# Mutating a minibinder against an archaeal Roadblock/LAMTOR2 protein

The target was a Roadblock/LAMTOR2 domain-containing protein from Archaea.

Target sequence: MEILSRIDEATNLLEDLQQRVPDLNDLAIARTNGLIIVSLRKSISVGDNKSERLLGGMASALFSISKRAAEKLLKGNFNSLNIEIDTGNIFLIYTGKVILIALTKKDPNLGLLSLELEDAAEKLNTIFK

Starting binder sequence: MEARAEREKKGDEIIKRLEIIGDDGKIRLRYQVKKKDDDDDDEKSDEKKMKRFKKVFYKALDL

Structure prediction before any mutation:
């Protein structure tokens, strides 16, 4: 019951974020082990568990590398990673508990995205202890 | 391969940002790390750290 309320709260947060930031195509929240908790896609095609597991696995692998690099090379705490490719962007933001994943169009407003995703990550940290 | 590093102080934190562009310009990484402004911050070694960061991430991404 309480976990369903947190999932609902997080889903509402991501829905609001997607409405405020038109460059966002997909949003998801994963645990650091790659388990997808919330997935919000613009496509009406739901239930593609293979794509969801691949996204979660990729997020977990990237998080592990990013965390290790932050600690070993920069003596710090991993915050965010953006991978920009021909077709769009992948953003991973570590909230302190879960990973916020965002997929965007090519050439998004990076300044707006950085601010909005960071704000969302802070709120998610409060939701998921 | 072109790489850039920046740092910014916000309150009691230092934000380090790394940007790396792949050889053909098609893939770009932007990486952000936060640390407390109470540690020894050796800016002289940033170039060496950028080379190591590139090696780790690009190898993991198969680039």
């Amino acid at each position: 019951m309480e976990i369903l309320s947190r999932i609902d709260e997080a889903t509402n947060l991501l829905e609001d974020l997607q409405q405020r930031v038109p460059d966002l195509n997909d949003l998801a929240i994963a645990r650091t082990n790659g388990l997808i908790i919330v997935s919000l896609r613009k496509s009406i095609s739901v239930g593609d568990n293979k794509s969801e597991r691949l996204l979660g696995g990729m997020a977990s692998a990237l998080f592990s590398i990013s965390k290790r690099a932050a600690e070993k090379l920069l003596k710090g705490n991993f915050n965010s990673l953006n991978i920009e490719i021909d077709t769009g962007n992948i953003f991973l933001i570590y909230t302190g508990k879960v990973i916020l994943i965002a997929l965007t169009k090519k050439d998004p407003n990076l300044g707006l995205l950085s601010l909005e995703l960071e704000d969302a990550a802070e709120k998610l940290n409060t939701i998921f202890k | 391969m072109e790489a850039r590093a920046e740092r910014e102080k916000k309150g009691d934190e230092i934000i380090k940002r790394l940007e790396i562009i792949g050889d053909d310009g098609k893939i770009r990484l932007r990486y952000q790390v936060k640390k407390k402004d109470d540690d020894d911050d050796d800016e002289k070694s940033d170039e060496k750290k950028m080379k190591r960061f590139k090696k780790v991430f690009y190898k993991a991404l198969d680039l």

All structures were computed, so every effect on binding is a prediction and not a measurement.

## Step 1: Lys26Pro/Arg30Asp/Phe57Tyr

Lys26Pro/Arg30Asp/Phe57Tyr was predicted to diminish binding greatly relative to the starting design, which was retained. The variant could not be placed reliably on the target. Originally, binder Lys26 lay against target Asp86, and binder Phe57 against target Ile65, Ser66 and Leu81. Arg30, on the binder's third strand, hydrogen-bonded to target Asn82 and formed a salt bridge with Glu84. An aspartate might repel that glutamate, although the other mutations could also have contributed.

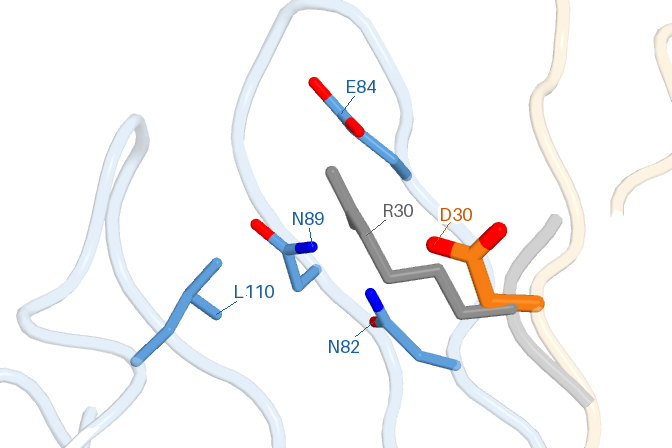
Arg30Asp near target Asn82 and Glu84, with the old side chain in gray, the new one in orange and target residues in blue. Throughout, dashed lines are the polar contacts of just the one model drawn; the text goes by what most predictions agree on, which may be fewer bonds.

## Step 2: Lys26Ile/Tyr31Leu/Lys34Gln

The calculation favored Lys26Ile/Tyr31Leu/Lys34Gln, and this variant became the best design so far. On the binder's third strand, Tyr31 had hydrogen-bonded to the backbone of target Ser66 and Ala70. The smaller leucine gave up those bonds and the packing with Ala70 and Leu74, but stayed against target Ser66, Phe78 and Leu81, a largely nonpolar patch that plausibly suited it.

Binder Gln34 preserved the backbone hydrogen bond to target Asn77, while Ile26 in the binder's loop left target Asp86 and only grazed Glu84. The salt bridge to Glu84 passed from binder Arg30 to Arg28. No single mutation could be credited with the gain.

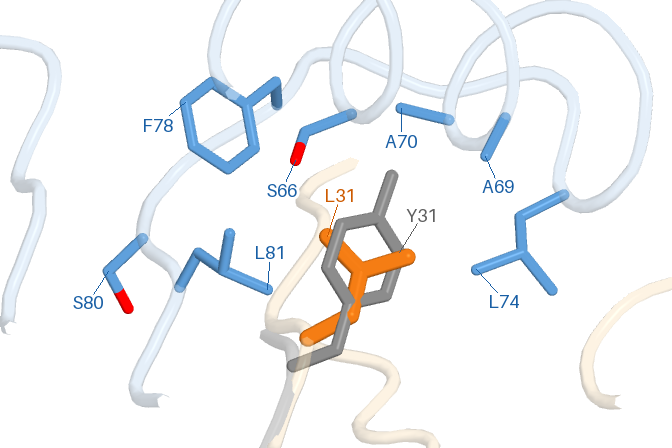
Tyr31Leu among target Ser66, Ala70, Leu74, Phe78 and Leu81.

## Step 3: Arg28Lys

Arg28Lys was predicted to destabilize the complex and was dropped. This binder strand position kept its backbone hydrogen bond and packing with target Glu84 but lost its salt bridge. Binder Arg30 regained its side-chain bonds to target Asn82 and Glu84, apparently without making up the difference. Arginine's longer reach and broader charged group may have suited position 28 better.

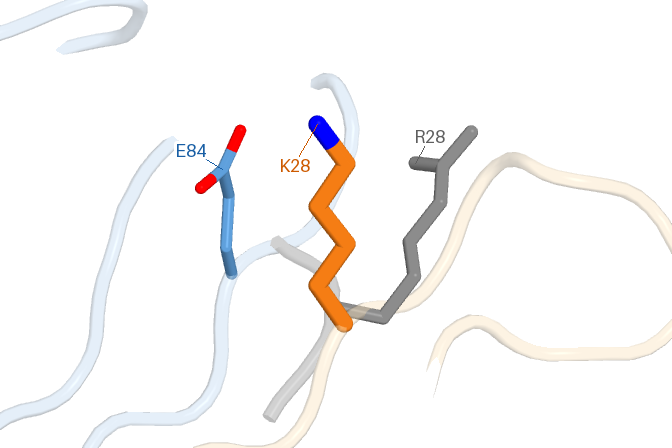
Arg28Lys beside target Glu84.

## Step 4: Val33Thr

Val33Thr was strongly disfavored by the calculation, so valine stayed. At this position on the binder's third strand, both residues rested against target Ala70, Leu74, Gly76 and Asn77, so the contacts alone did not explain the result. Threonine has nearly the shape of valine but swaps a methyl for a hydroxyl, which may be costly to bury beside nonpolar side chains.

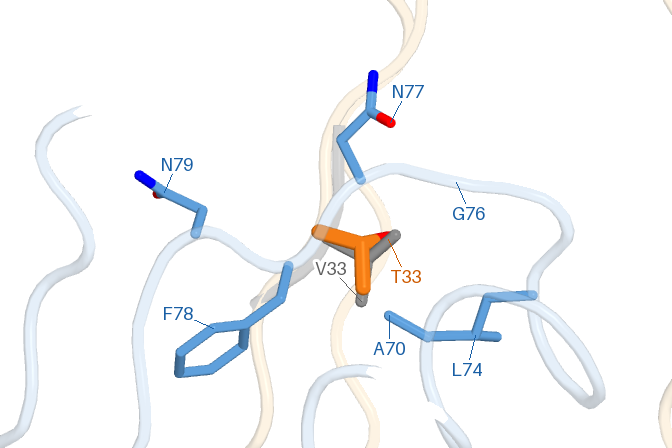
Val33Thr near target Ala70, Leu74, Gly76 and Asn77.

## Step 5: Val33Gln/Gln34Glu/Ala60Ile

Val33Gln/Gln34Glu/Ala60Ile was predicted to diminish binding sharply and was discarded. No dependable model of the complex emerged. Glutamine again put a polar group where binder Val33 had met target Ala70 and Leu74, perhaps repeating the problem of step 4. Its effect could not be separated from the new charge near target Asn77 or the bulkier binder helix residue near target Ile65.

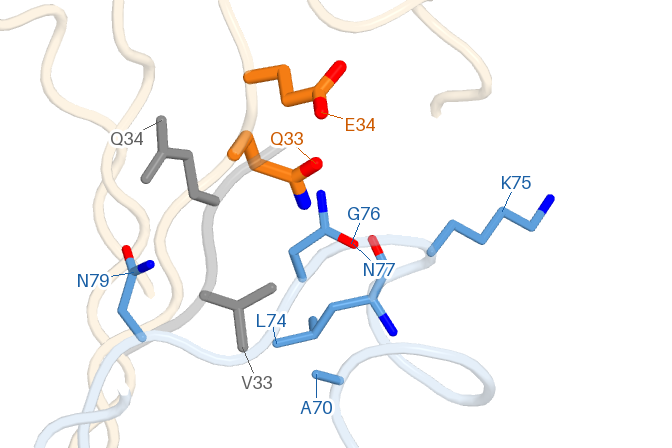
Val33Gln/Gln34Glu laid onto the earlier design's pose, near target Ala70, Leu74, Asn77 and Asn79.

## Step 6: Lys16Leu/Lys35Phe/Phe57Met

The calculation heavily disfavored Lys16Leu/Lys35Phe/Phe57Met, leaving the best design so far unchanged. Binder position 16 lost its contact with target Leu74, and binder Phe35 merely brushed target Lys75 and Gly76. On the binder helix, Met57 reached target Leu81, whereas phenylalanine had covered Ile65 and Ala69. Together, the mutations may have loosened the hold on the target helix while adding nonpolar groups with little to pack against.

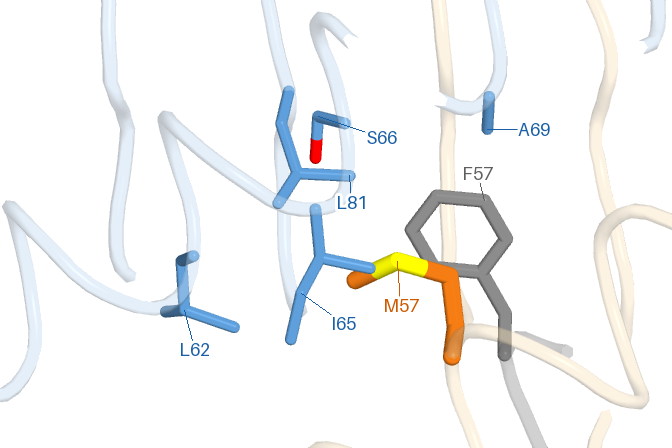
Phe57Met near target Ile65, Ala69 and Leu81.

## Step 7: Arg30Lys

Arg30Lys was predicted to destabilize the complex severely and was not kept. The backbone hydrogen bond to target Asn82 survived, and the unchanged local contact offered no explanation. Elsewhere, some packing was gained, but binder Leu18, Gln32 and Arg52 stopped packing against target Leu74, Asn79 and Leu73, respectively, suggesting a shift in how the binder sat. Positive charge alone seemed insufficient at position 30.

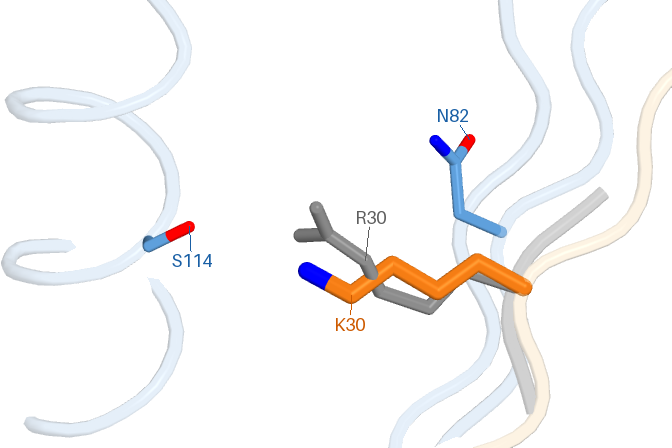
Arg30Lys with target Asn82 and Ser114.

## Step 8: Leu29Ile/Gln32Glu/Asp39Asn

Leu29Ile/Gln32Glu/Asp39Asn was strongly disfavored by the calculation and was set aside. On the binder strand, Ile29 kept leucine's contact with target Ile83 but not with Leu81, possibly because isoleucine branches closer to the backbone. Binder Glu32 added a hydrogen bond to target Asn79, while binder loop position 39 lost a faint contact with target Lys75. The salt bridge from binder Arg28 also disappeared, along with some packing on target Leu73 and Leu74. These losses may have outweighed the new contacts.

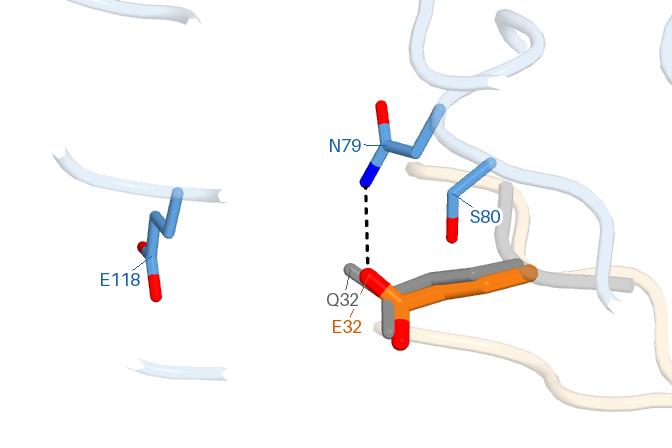
Gln32Glu near target Asn79, Ser80 and Glu118.

## Step 9: Ile20Val

Ile20Val was predicted to boost binding and joined the step 2 mutations in the best design so far. Neither residue at this position on the binder's second strand touched the target consistently. Elsewhere, binder Ile27 gained packing against target Ile85, and binder Arg30 recovered its hydrogen bond to target Asn82 and salt bridge with Glu84, while binder Phe57 left target Ile65. The benefit was probably indirect, with the smaller side chain perhaps letting the neighboring strand settle differently.

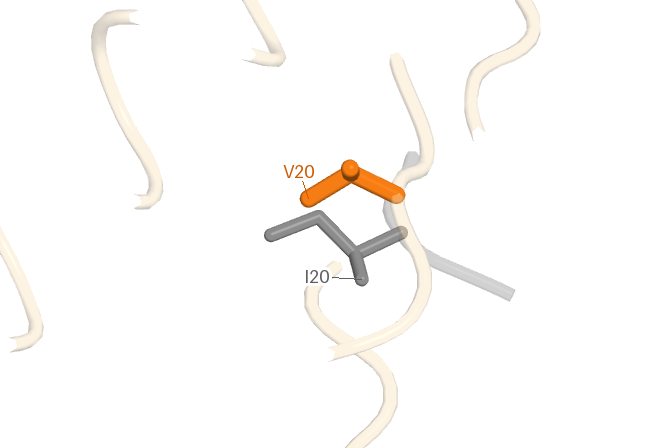
Ile20Val, with no target residue close enough to be drawn.

## Step 10: Ala60Val

Ala60Val was predicted to diminish binding greatly, and alanine was retained. On the binder helix, its methyl group had sat against target Ile65. With valine, the binder had no well-defined placement. The branched side chain may have altered the fit against the target helix, and valine is also less suited to helices than alanine.

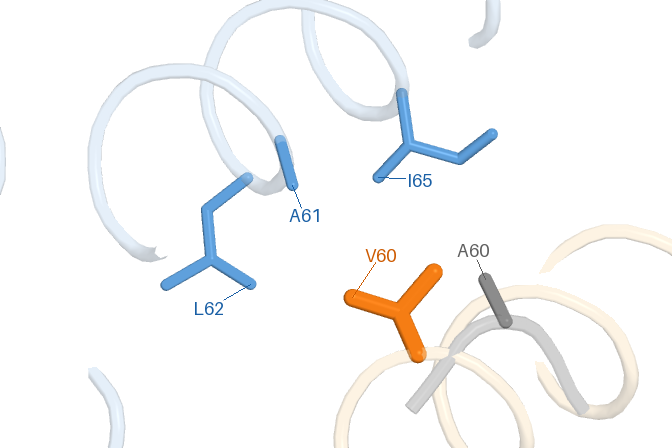
Ala60Val near target Ala61, Leu62 and Ile65.

## Step 11: Lys49Met

The calculation strongly disfavored Lys49Met, which was dropped. Lys49 on the binder helix had lain against target Leu73 and Leu74, presumably through the nonpolar part of its side chain. Methionine could in principle do the same, yet the variant gave no reliable complex. The contacts did not explain this, though the charged tip may have mattered to the binder itself.

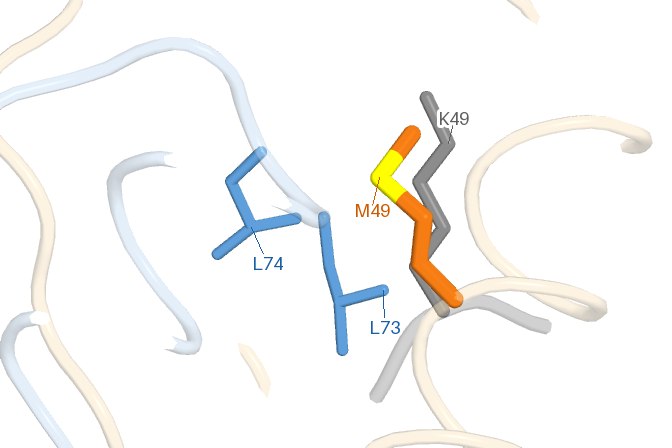
Lys49Met beside target Leu73 and Leu74.

## Step 12: Gln32Glu/Val56Gln/Ala60Val

Gln32Glu/Val56Gln/Ala60Val was predicted to destabilize the complex greatly and was rejected. Binder Glu32 again added a hydrogen bond to target Asn79. On the binder helix, Gln56 and Phe57 gained contact with target Ile65, and Val60 extended its reach to target Ala61 and Leu62, but binder Leu61 lost its contact with Ile65. The added contacts may have reflected crowding around that target residue, which would be consistent with step 10.

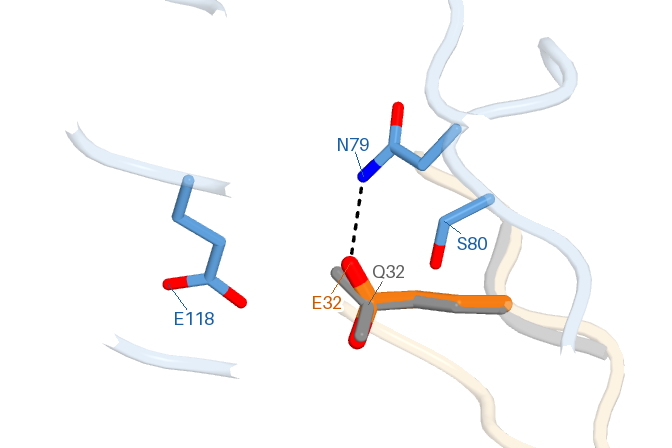
Gln32Glu with target Asn79, Ser80 and Glu118.

## Step 13: Leu18Thr/Leu31Asn/Phe53Met

Leu18Thr/Leu31Asn/Phe53Met was heavily disfavored by the calculation and went no further. Binder Leu18 had contacted target Leu74, binder Leu31 had met target Phe78, and binder Phe53 had rested on target Ala69 and Leu81. The variant's position on the target was uncertain. Making both leucines polar while removing an aromatic ring probably eroded this nonpolar interface, though each mutation's share was unknown.

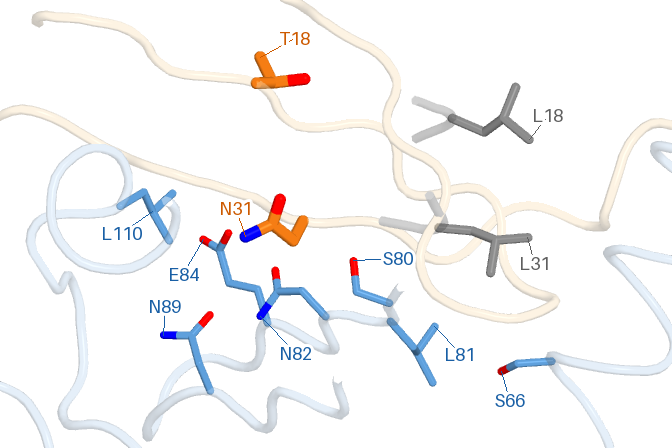
Leu18Thr/Leu31Asn laid onto the earlier design's pose, near target Ser66, Ser80, Leu81 and Asn82.

## Step 14: Arg28Tyr/Lys49Val/Leu61Ile

Arg28Tyr/Lys49Val/Leu61Ile was predicted to diminish binding steeply and was not carried forward. No trustworthy bound arrangement was found. Tyrosine removed a positive charge beside target Glu84. The other mutations put beta-branched residues into the binder helix, where Lys49 had touched target Leu73 and Leu74, and Leu61 had touched target Leu62 and Ile65. Either the lost charge or a less stable helix could have contributed.

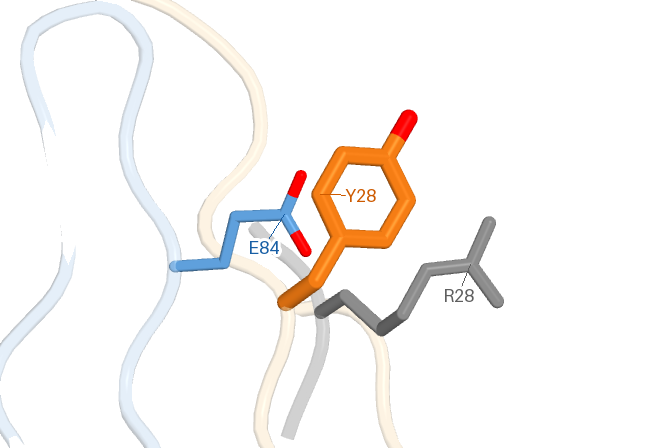
Arg28Tyr beside target Glu84.

## Step 15: Phe53Trp

Phe53Trp was predicted to destabilize the complex severely, so phenylalanine stayed. Its ring had projected from the binder helix onto target Ala69 and Leu81, whereas the tryptophan variant could not be positioned with confidence. The larger ring system may not have fitted the space between the target's helix and strand.

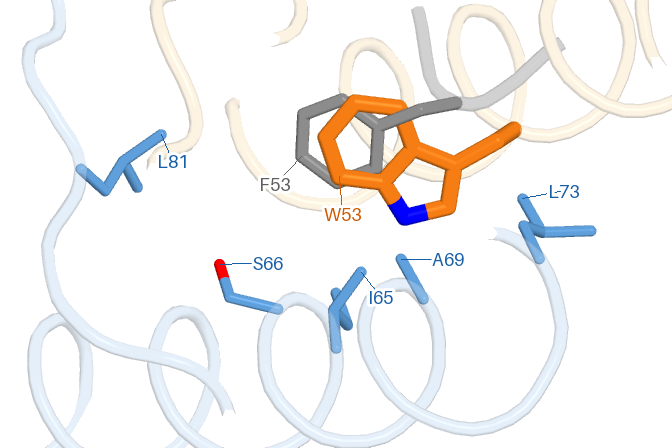
Phe53Trp near target Ile65, Ala69, Leu73 and Leu81.

## Step 16: Leu31Asn/Lys35Met/Lys49Trp

The calculation disfavored Leu31Asn/Lys35Met/Lys49Trp by a wide margin, and the variant was discarded. As in step 13, a polar asparagine replaced the binder leucine facing target Phe78, and no reliable complex resulted. Neither step isolated that mutation. Here, binder Trp49 might also have crowded target Leu73 and Leu74, while binder Lys35 had made only glancing contacts.

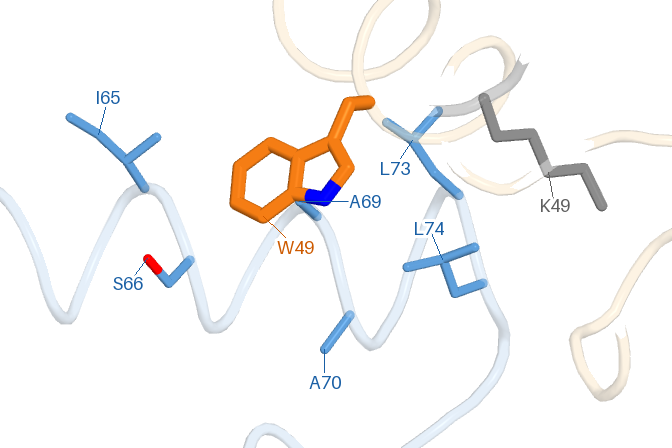
Lys49Trp laid onto the earlier design's pose, near target Ala69, Ala70, Leu73 and Leu74.

## Step 17: Phe53Val

Phe53Val was predicted to diminish binding greatly and was not adopted. Valine kept the contact with target Ala69 and picked up Leu73, but no longer reached Leu81. Binder Leu31 took up contact with target Leu81, while binder Leu18 and Lys49 both left target Leu74. Valine was probably too short to span the target's helix and strand.

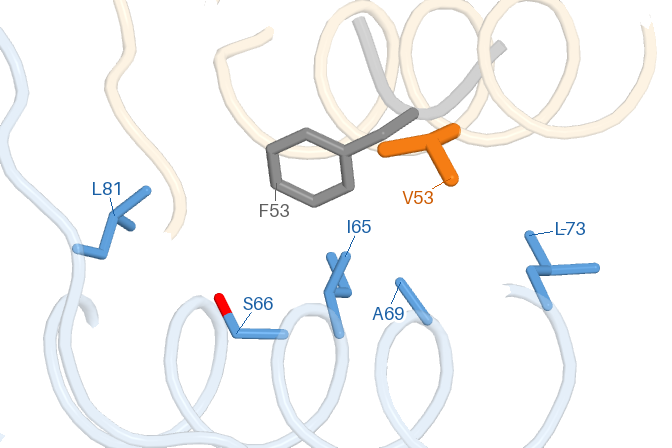
Phe53Val near target Ala69, Leu73 and Leu81.

## Step 18: Phe53Leu

Phe53Leu was strongly disfavored by the calculation and was dropped. Leucine lay against target Leu73 and Leu74 instead of Ala69 and Leu81. Binder Leu29 and Leu31 gained contact with target Leu81, but binder Arg30 lost its side-chain bonds to target Asn82 and Glu84. Alongside the tryptophan and valine results, this suggested that the site depended on phenylalanine's size and shape as well as its nonpolar character.

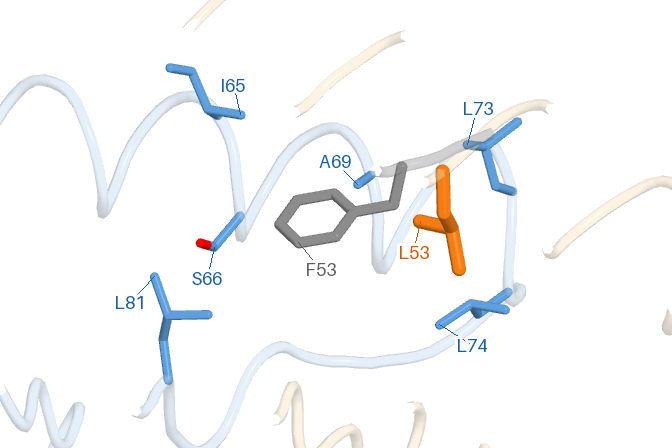
Phe53Leu near target Ala69, Leu73, Leu74 and Leu81.

## The final design

The best design overall carried Ile20Val/Lys26Ile/Tyr31Leu/Lys34Gln, from steps 2 and 9. It was predicted to bind far better than the starting design, and its interface was modeled with confidence.

Final binder sequence: MEARAEREKKGDEIIKRLEVIGDDGIIRLRLQVQKKDDDDDDEKSDEKKMKRFKKVFYKALDL

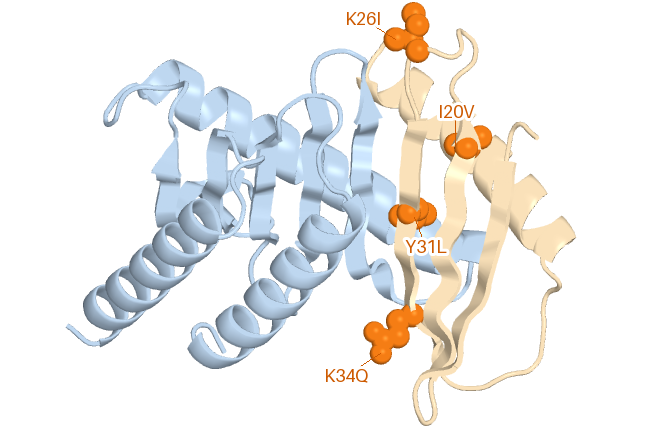
The final complex, with the target in pale blue, the binder in pale orange and side chains that differ from the start as orange spheres.

## What this target wants from a binder

The predictions favored a binder strand paired with the target's strand, through backbone hydrogen bonds from binder Arg28, Arg30, Gln32 and Gln34 to the target stretch from Glu84 back to Asn77. Arginine was preferred to lysine at binder positions 28 and 30, near the acidic Glu84. The alternating binder residues Ile27, Leu29, Leu31 and Val33 supplied nonpolar packing, the first three against target Ile85, Ile83 and Phe78, and the last against target Ala70 and Leu74. On the binder's second strand, Leu18 also met target Leu74, and valine was favored over isoleucine at position 20.

On the binder helix, the predictions favored Phe53 across target Ala69 and Leu81, a small Ala60 against target Ile65, and Lys49 along target Leu73 and Leu74. Binder Arg52, Phe57 and Leu61 completed that face.

The clearest changes to avoid, each disfavored on its own, were a polar threonine at binder position 33, methionine at 49, a larger or smaller side chain at 53, and valine at 60. Glu32 and Asn31 appeared only in disfavored combinations, so the case against them was less certain. Neither conservative substitutions nor added contacts reliably improved predicted binding.